# A minibinder for muscle fatty acid-binding protein from Pectinidae

The target was muscle fatty acid-binding protein from Pectinidae.

Target sequence: MAVLNGKWKLASVDNFAPYLDAIGASGEDKQRGLQGLSADHNIVQEITIDGTSVTIKTTTPLGSTESKATIGQEADQKSMDGRDLKVTYTIDGNSLVESQTGAYTSTNTRSVSGSEMIMTMTSGGVTTTRKYNKQ

Starting binder sequence: QRRRLRRLLRQLHLLSFMLTFFLNNPANYSASSSSSSGESAEEKRERLKRELREAERAEREVKRMLERLQ

Modelled complex:
């Protein structure tokens, strides 16, 4: 799945506040998410897919963190606001699909269209779209 | 002024987000990489928790000020 590999800079966000409502983020947790994941910041997602290994490194002006996963293998993860999730990555054609369950259910899809990576996140019928430009 | 308080609140929300994000990623405190500080992973975790509590308190204070300006 080499087309997703590389560094992707967040360029636009659509419908994120309603998505945060759908996953149960409210009050200050919602405001923190809106501020922390805003396109106003230099947010870079570096994706490395090698065989069944997925590494996603997220870099912000305040620092970086990294997650590693094996495609098809469910793993424990914390949400951005610290809730417990089970996460599984699968490949669907040219898309990387992240299925989240636990504290909430979300389907997060990463795919490439031209020089853009389009990340959609859907929970409870609500979809947010985050578009990234190749670096 | 209300605009300045709103800017401060956004900065506090960003700080709180980043502190929560670091606390949720064990690699950021599982082993001390700074020999100059001597801080253990558990000491770093407790320090980040204190900083988060302080940021949350500041968020509440700024919110109260904004409410009084309505």
């Amino acid at each position: 799945m080499a087309v997703l590999n590389g560094k992707w800079k967040l360029a636009s966000v659509d419908n994120f506040a309603p998505y945060l409502d759908a996953i149960g983020a409210s009050g200050e947790d919602k405001q923190r998410g809106l501020q922390g994941l805003s396109a106003d910041h230099n947010i870079v997602q570096e994706i490395t897919i090698d065989g069944t290994s997925v590494t996603i490194k997220t870099t912000t002006p305040l620092g970086s963190t990294e997650s590693k996963a094996t495609i098809g293998q469910e793993a424990d993860q914390k949400s951005m606001d610290g809730r417990d999730l089970k996460v599984t990555y699968t490949i669907d054609g040219n898309s990387l699909v992240e299925s989240q369950t636990g504290a909430y259910t979300s389907t997060n899809t990463r795919s490439v269209s031209g020089s853009e990576m389009i990340m959609t996140m859907t929970s409870g019928g609500v979809t947010t779209t985050r578009k990234y430009n190749k670096q | 002024q209300r605009r300045r308080l709103r800017r401060l609140l956004r900065q506090l929300h960003l700080l709180s987000f980043m502190l929560t994000f670091f606390l949720n990623n064990p690699a950021n405190y599982s082993a001390s990489s700074s020999s100059s500080s001597g801080e253990s992973a558990e000491e770093k975790r407790e320090r980040l928790k204190r900083e988060l509590r302080e940021a949350e308190r500041a968020e509440r204070e700024v919110k109260r000020m904004l409410e009084r300006l309505q």

All structures and all effects of mutations described here were computed by a predictive model, and none was measured.

## Round 1: L to G at position 14

L14, in the binder's first helix, lay against the target's loop residues H41 and L62. With G in its place, the model expected binding to rise, and this design became the baseline.

G14 only grazed the target's Q35 and G36. The binder's L15 and F22 now reached L62 and its F21 reached M80, although E56 lost a salt bridge to the target's R32. Removing the side chain probably let the helix settle closer.

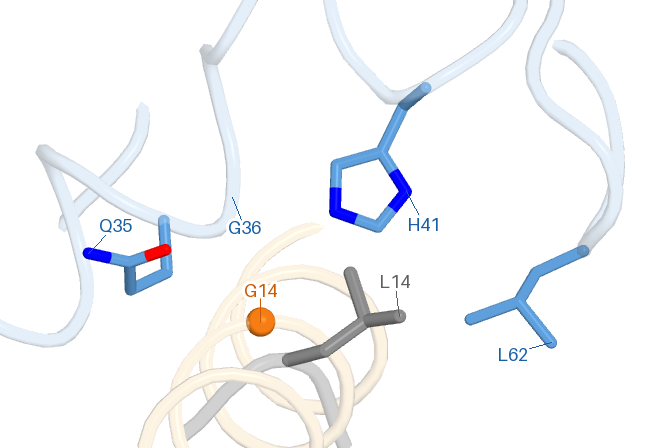
L to G at position 14 near target Q35, G36, H41 and L62, with the old side chain gray, the new one orange and target residues blue. Here and below, any dashes link polar atoms that lie close in one sampled model; the text follows the consensus of the predictions, so the two can differ.

## Round 2: R to Y at position 10

The binder's R10, also in the first helix, rested on Q35 in a target helix. The predicted effect of Y was detrimental, and the baseline was kept.

The model could no longer place the binder reliably. A broad, rigid ring may have suited this polar spot less well than a flexible chain.

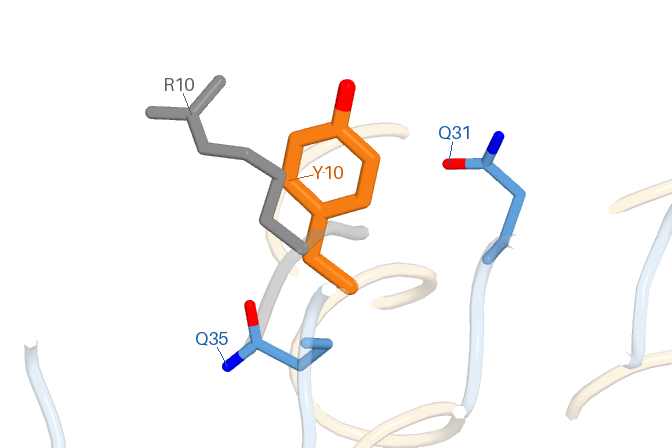
R to Y at position 10, with target Q31 and Q35.

## Round 3: R to Q at position 10

The same R10, lying against Q35, was next changed to Q. This left the binder's predicted hold about as it was, and R10 stayed.

Q10 preserved the contact, and the binder's H13 gained one with the target's E28. A positive charge was apparently unnecessary here.

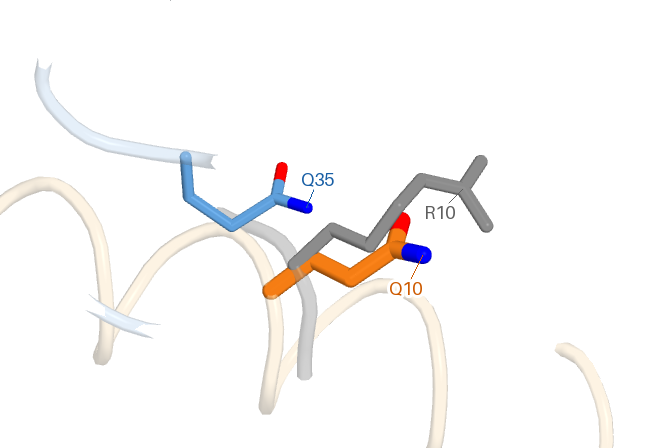
R to Q at position 10, with target Q35.

## Round 4: E to L at position 59

E59, in the binder's second helix, formed a salt bridge with the target's R32 while sitting near the like-charged E28. It was changed to L. The predicted outcome was a steep decline in binding, and the mutation was dropped.

No dependable complex emerged. Leucine cannot pair with arginine's charge, which suggested that the salt bridge was worth much more than any relief of repulsion from E28.

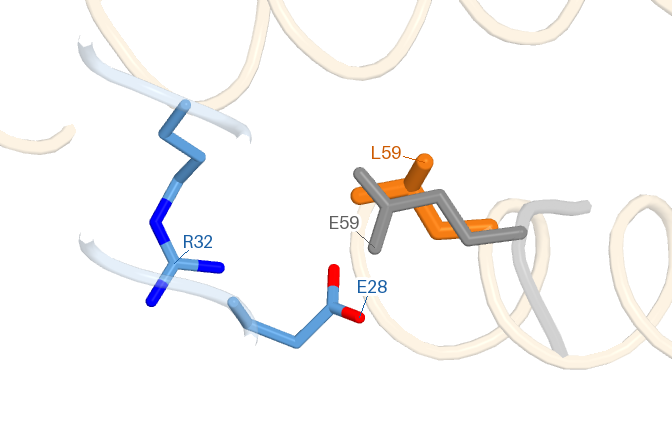
E to L at position 59, with target E28 and R32.

## Round 5: K to H at position 63

One helical turn along, the binder's K63 lay against the target's E28 and formed a salt bridge with it. H rendered the binder neither more nor less potent in the prediction, so K63 remained.

H63 still touched E28 and formed a hydrogen bond to it. One polar interaction seemed able to stand in for the other.

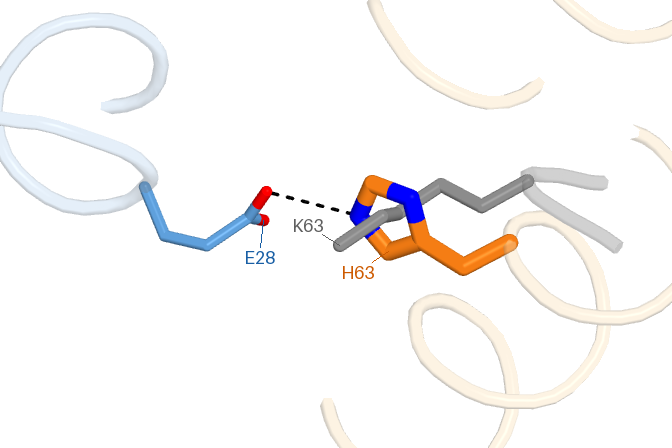
K to H at position 63, with target E28.

## Round 6: F to Q at position 17

F17, in the binder's first helix, nestled among the target's helical R32, G33, G36 and L37 and the loop residue M80. The modeled complex suggested that Q greatly loosened binding, and the baseline stood.

The binder's placement became uncertain. Glycines leave a helix surface open for a flat ring to lie on, and a polar amide was probably a poor substitute.

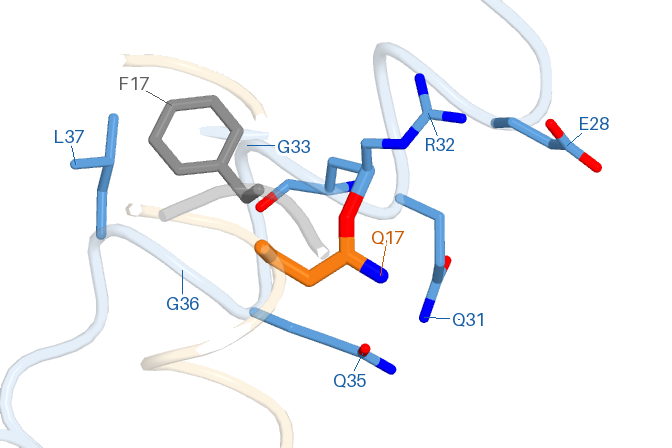
F to Q at position 17, with target E28, Q31, R32, G33, Q35, G36 and L37.

## Round 7: L to F at position 15

The binder's L15 had touched the target's L62 since round 1. For F at this position, the model expected binding to hold, and L15 was retained.

F15 met L62 and found no further partner. Either hydrophobic side chain appeared sufficient.

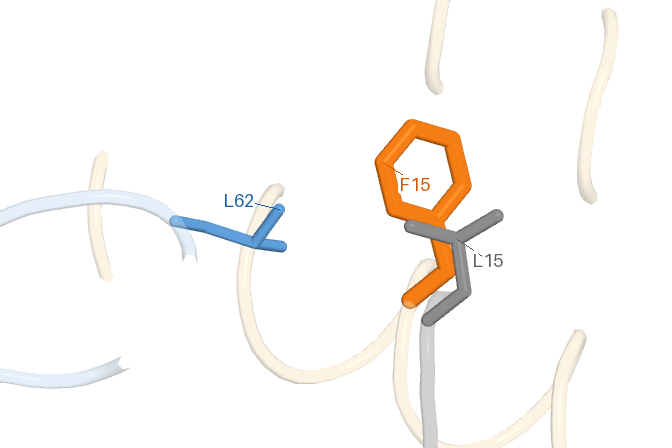
L to F at position 15, with target L62.

## Round 8: N to S at position 24 and N to T at position 28

The binder's N24, at the end of the first helix, touched the target's G82, and N28, in the following loop, touched T65. The predicted effect of the two mutations was neutral, and neither was adopted.

S24 merely brushed the target's K78 and G82, while T28 formed a hydrogen bond to T65. The binder's N25 lost contact with T65, and H13 gained contact with E28. Small gains and losses may have canceled.

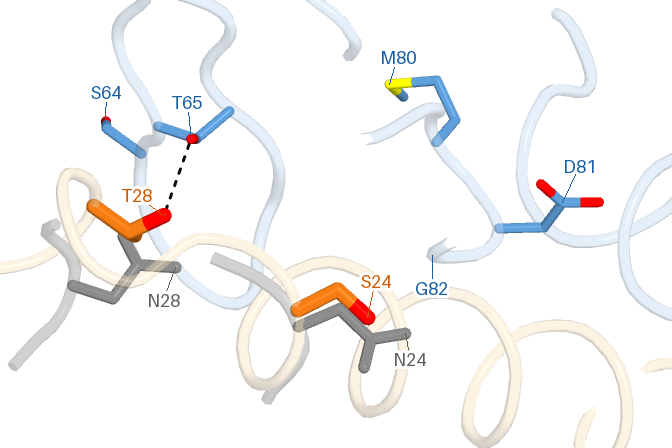
N to S at position 24 and N to T at position 28, with target S64, T65, M80, D81 and G82.

## Round 9: F to L at position 17

The binder's F17, set among R32, G33, G36, L37 and M80, was now changed to L. This left the predicted hold far looser than the baseline's, and F17 stayed.

As with Q, the model found no trustworthy arrangement. Hydrophobicity alone was evidently insufficient, and the site seemed to need the ring's size and flatness.

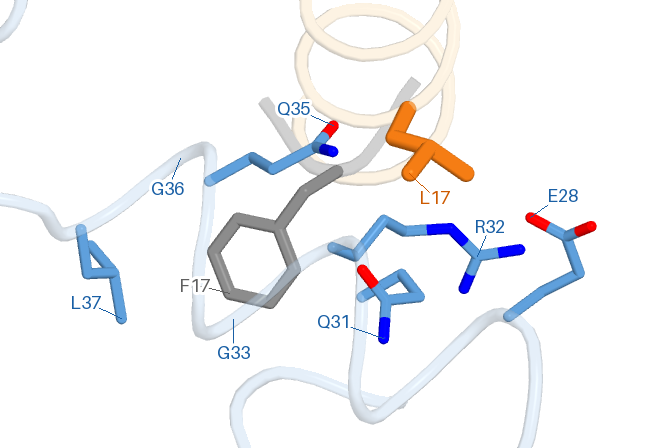
F to L at position 17, with target E28, Q31, R32, G33, Q35, G36 and L37.

## Round 10: F to Y at position 17

Another mutation at this site replaced the binder's F17 with Y, adding a hydroxyl to the ring. The predicted outcome was a decline, milder than with Q or L, and the baseline was kept.

Y17 touched the same target residues as F17, so the contacts did not explain the loss. The hydroxyl may have been crowded or poorly solvated.

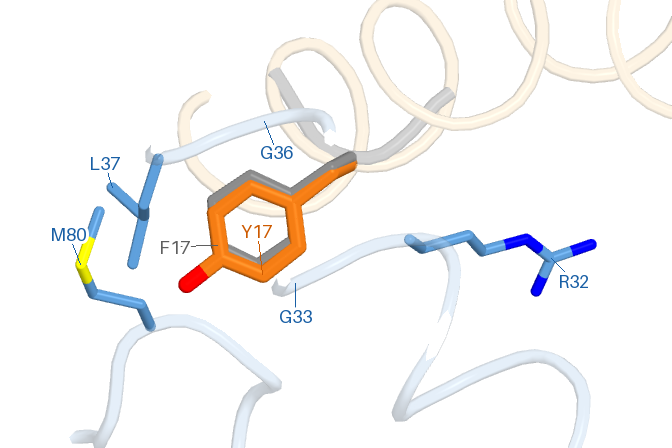
F to Y at position 17, with target R32, G33, G36, L37 and M80.

## Round 11: H to L at position 13 and M to I at position 18

In the binder's first helix, H13 formed a hydrogen bond to the target's E28 and touched Q31, R32 and Q35, while M18 lay against G36, T60 and L62. Together, the mutations rendered the binder less potent in the prediction, and both were discarded.

L13 retained only R32, whereas I18 kept its partners and added H41. The binder's S16 and N28 gained hydrogen bonds to R32 and T65, but N25 drew away from T65, and E59 and K63 eased away from E28. Losing histidine's polar contacts was a plausible cause, though isoleucine's branching could also have mattered.

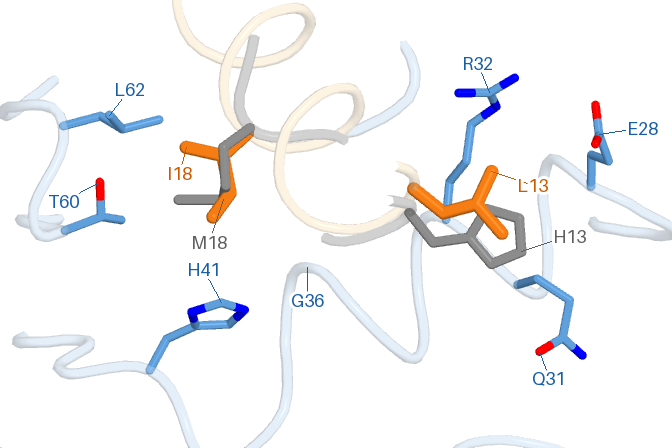
H to L at position 13 and M to I at position 18, with target E28, Q31, R32, G36, H41, T60 and L62.

## Round 12: M to L at position 18

The binder's M18, against the target's G36, T60 and L62, was next changed alone. The modeled complex suggested that L tightened binding, and this design became the baseline.

L18 had the same partners, so no new contact accounted for the gain. Leucine is less flexible than methionine and favors a helix more than isoleucine does, which may have helped.

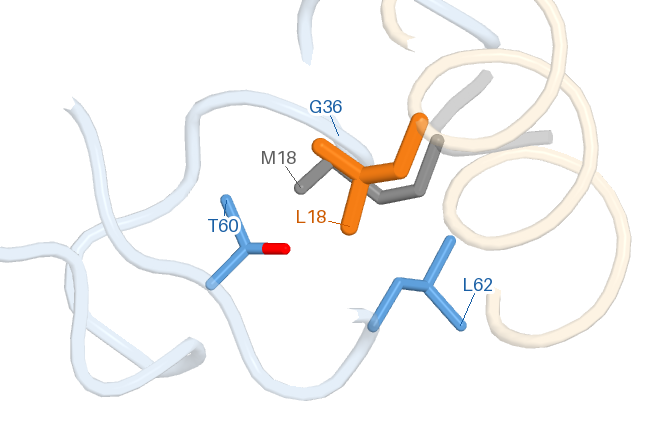
M to L at position 18, with target G36, T60 and L62.

## Round 13: L to V at position 19 and A to R at position 27

The binder's L19, in the first helix, touched the target's L62, and A27, in the loop, just reached E66. For this pair of mutations, the model expected binding to fall, and neither was carried forward.

Neither V19 nor R27 stayed in touch with the target, so no salt bridge to E66 formed. The binder's F17 also lost a contact with D81. Shortening residue 19 may have uncovered L62, but the two effects could not be separated.

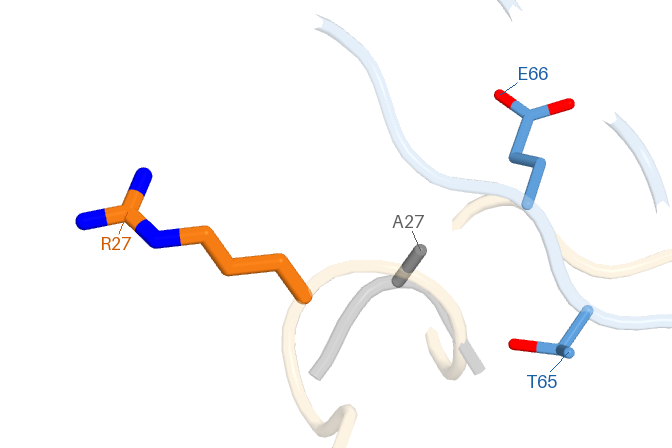
A to R at position 27, with target T65 and E66.

## Round 14: S to V at position 16 and F to M at position 21

In the binder's first helix, S16 skimmed the target's R32, and F21 lay between T65, on a strand, and M80. The predicted effect of the pair was favorable, and both entered the baseline.

V16 made fuller contact with R32, and M21 kept both partners. The gain came even though the binder's H13 lost its hydrogen bond to E28 and L15 lost contact with L62. Valine may have covered the nonpolar stem of R32, or methionine may have fitted more easily, but neither was tested alone.

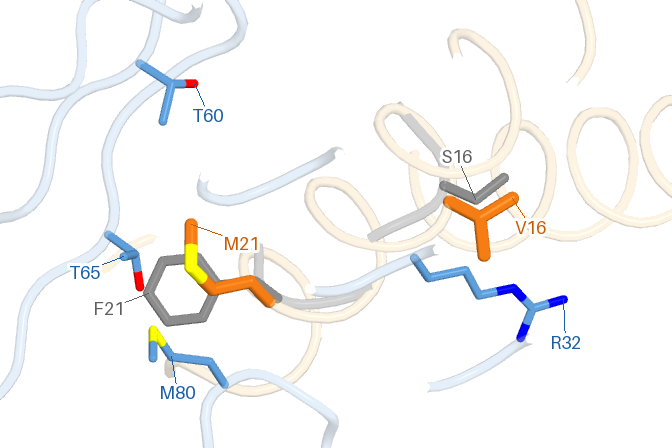
S to V at position 16 and F to M at position 21, with target R32, T60, T65 and M80.

## Round 15: F to V at position 17 and E to Q at position 59

The binder's F17 touched the target's R32, G33, G36, L37, M80 and D81, and E59 was paired with R32 near E28. The two mutations left the predicted hold far looser, and the baseline stood.

The model could not settle on a complex. Both the ring and the charge were gone, and rounds 4, 6 and 9 suggested that either loss might have sufficed.

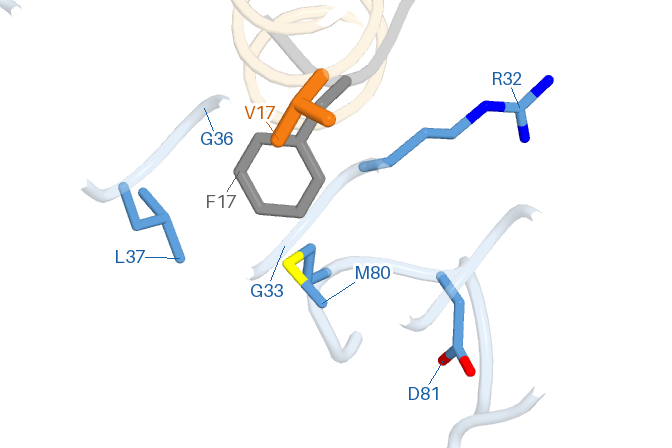
F to V at position 17, with target R32, G33, G36, L37, M80 and D81.

## Round 16: R to E at position 10 and K to Q at position 63

The binder's R10 rested on the target's Q35, and K63 formed a salt bridge with E28. Both were mutated. The predicted outcome was essentially no change, and neither mutation was kept.

E10 still met Q35, while Q63 only just reached E28. In line with rounds 3 and 5, neither positive charge seemed essential.

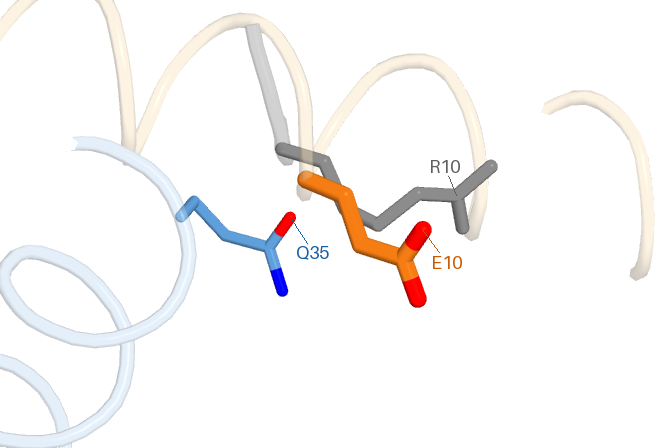
R to E at position 10, with target Q35.

## Round 17: L to T at position 12 and N to R at position 24

The binder's L12, in the first helix, had no lasting contact with the target, and N24 now lay against the target's K78. The mutations rendered the binder more potent in the prediction, and both were adopted.

T12 likewise stayed clear of the target, while R24 lay against G82. The binder's L18 gained contact with H41, and N28 now touched S64 and formed a hydrogen bond to it. A subtle reseating may have been responsible, but neither mutation could be credited separately.

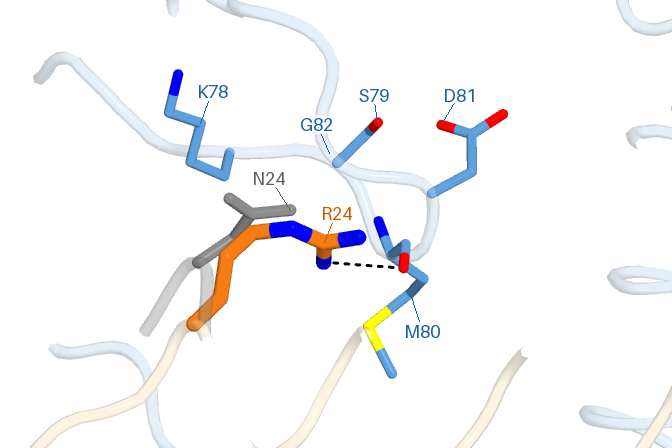
N to R at position 24, with target K78, S79, M80, D81 and G82.

## The final design

The design from round 17 was the best overall, with a confidently modeled interface and far better predicted binding than the start. It carried T12, G14, V16, L18, M21 and R24.

Final binder sequence: QRRRLRRLLRQTHGLVFLLTMFLRNPANYSASSSSSSGESAEEKRERLKRELREAERAEREVKRMLERLQ

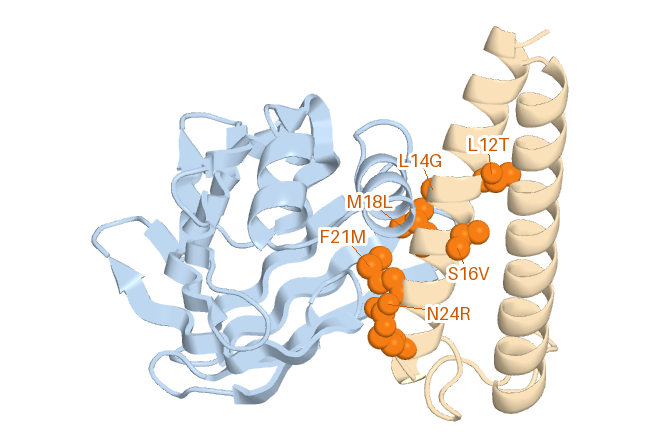
The final complex, with the target pale blue, the binder pale orange and side chains that differ from the start as orange spheres.

## What the target wants from a binder

The predictions favored an interface carried by the binder's first helix, with F17 lying across the target's R32, G33, G36, L37 and M80. Even Y was inferior there, and Q and L were far worse. They also favored the acidic E59 from the second helix, paired with the target's R32.

Around these anchors, G was preferred to L at binder position 14, and L to M at position 18, facing the target's G36, T60 and L62. The binder's L15 and F22 supplied further hydrophobic contact with L62, H13 lay along the target's helix, and N25 and N28 formed hydrogen bonds to T65 and S64. V16 with M21, and T12 with R24, were supported only as pairs. Positions 10 and 63 tolerated several polar side chains.

The predictions argued against replacing F17, making position 59 hydrophobic or placing Y at position 10. They also disfavored L13 with I18 and V19 with R27, without showing which member of each pair was responsible.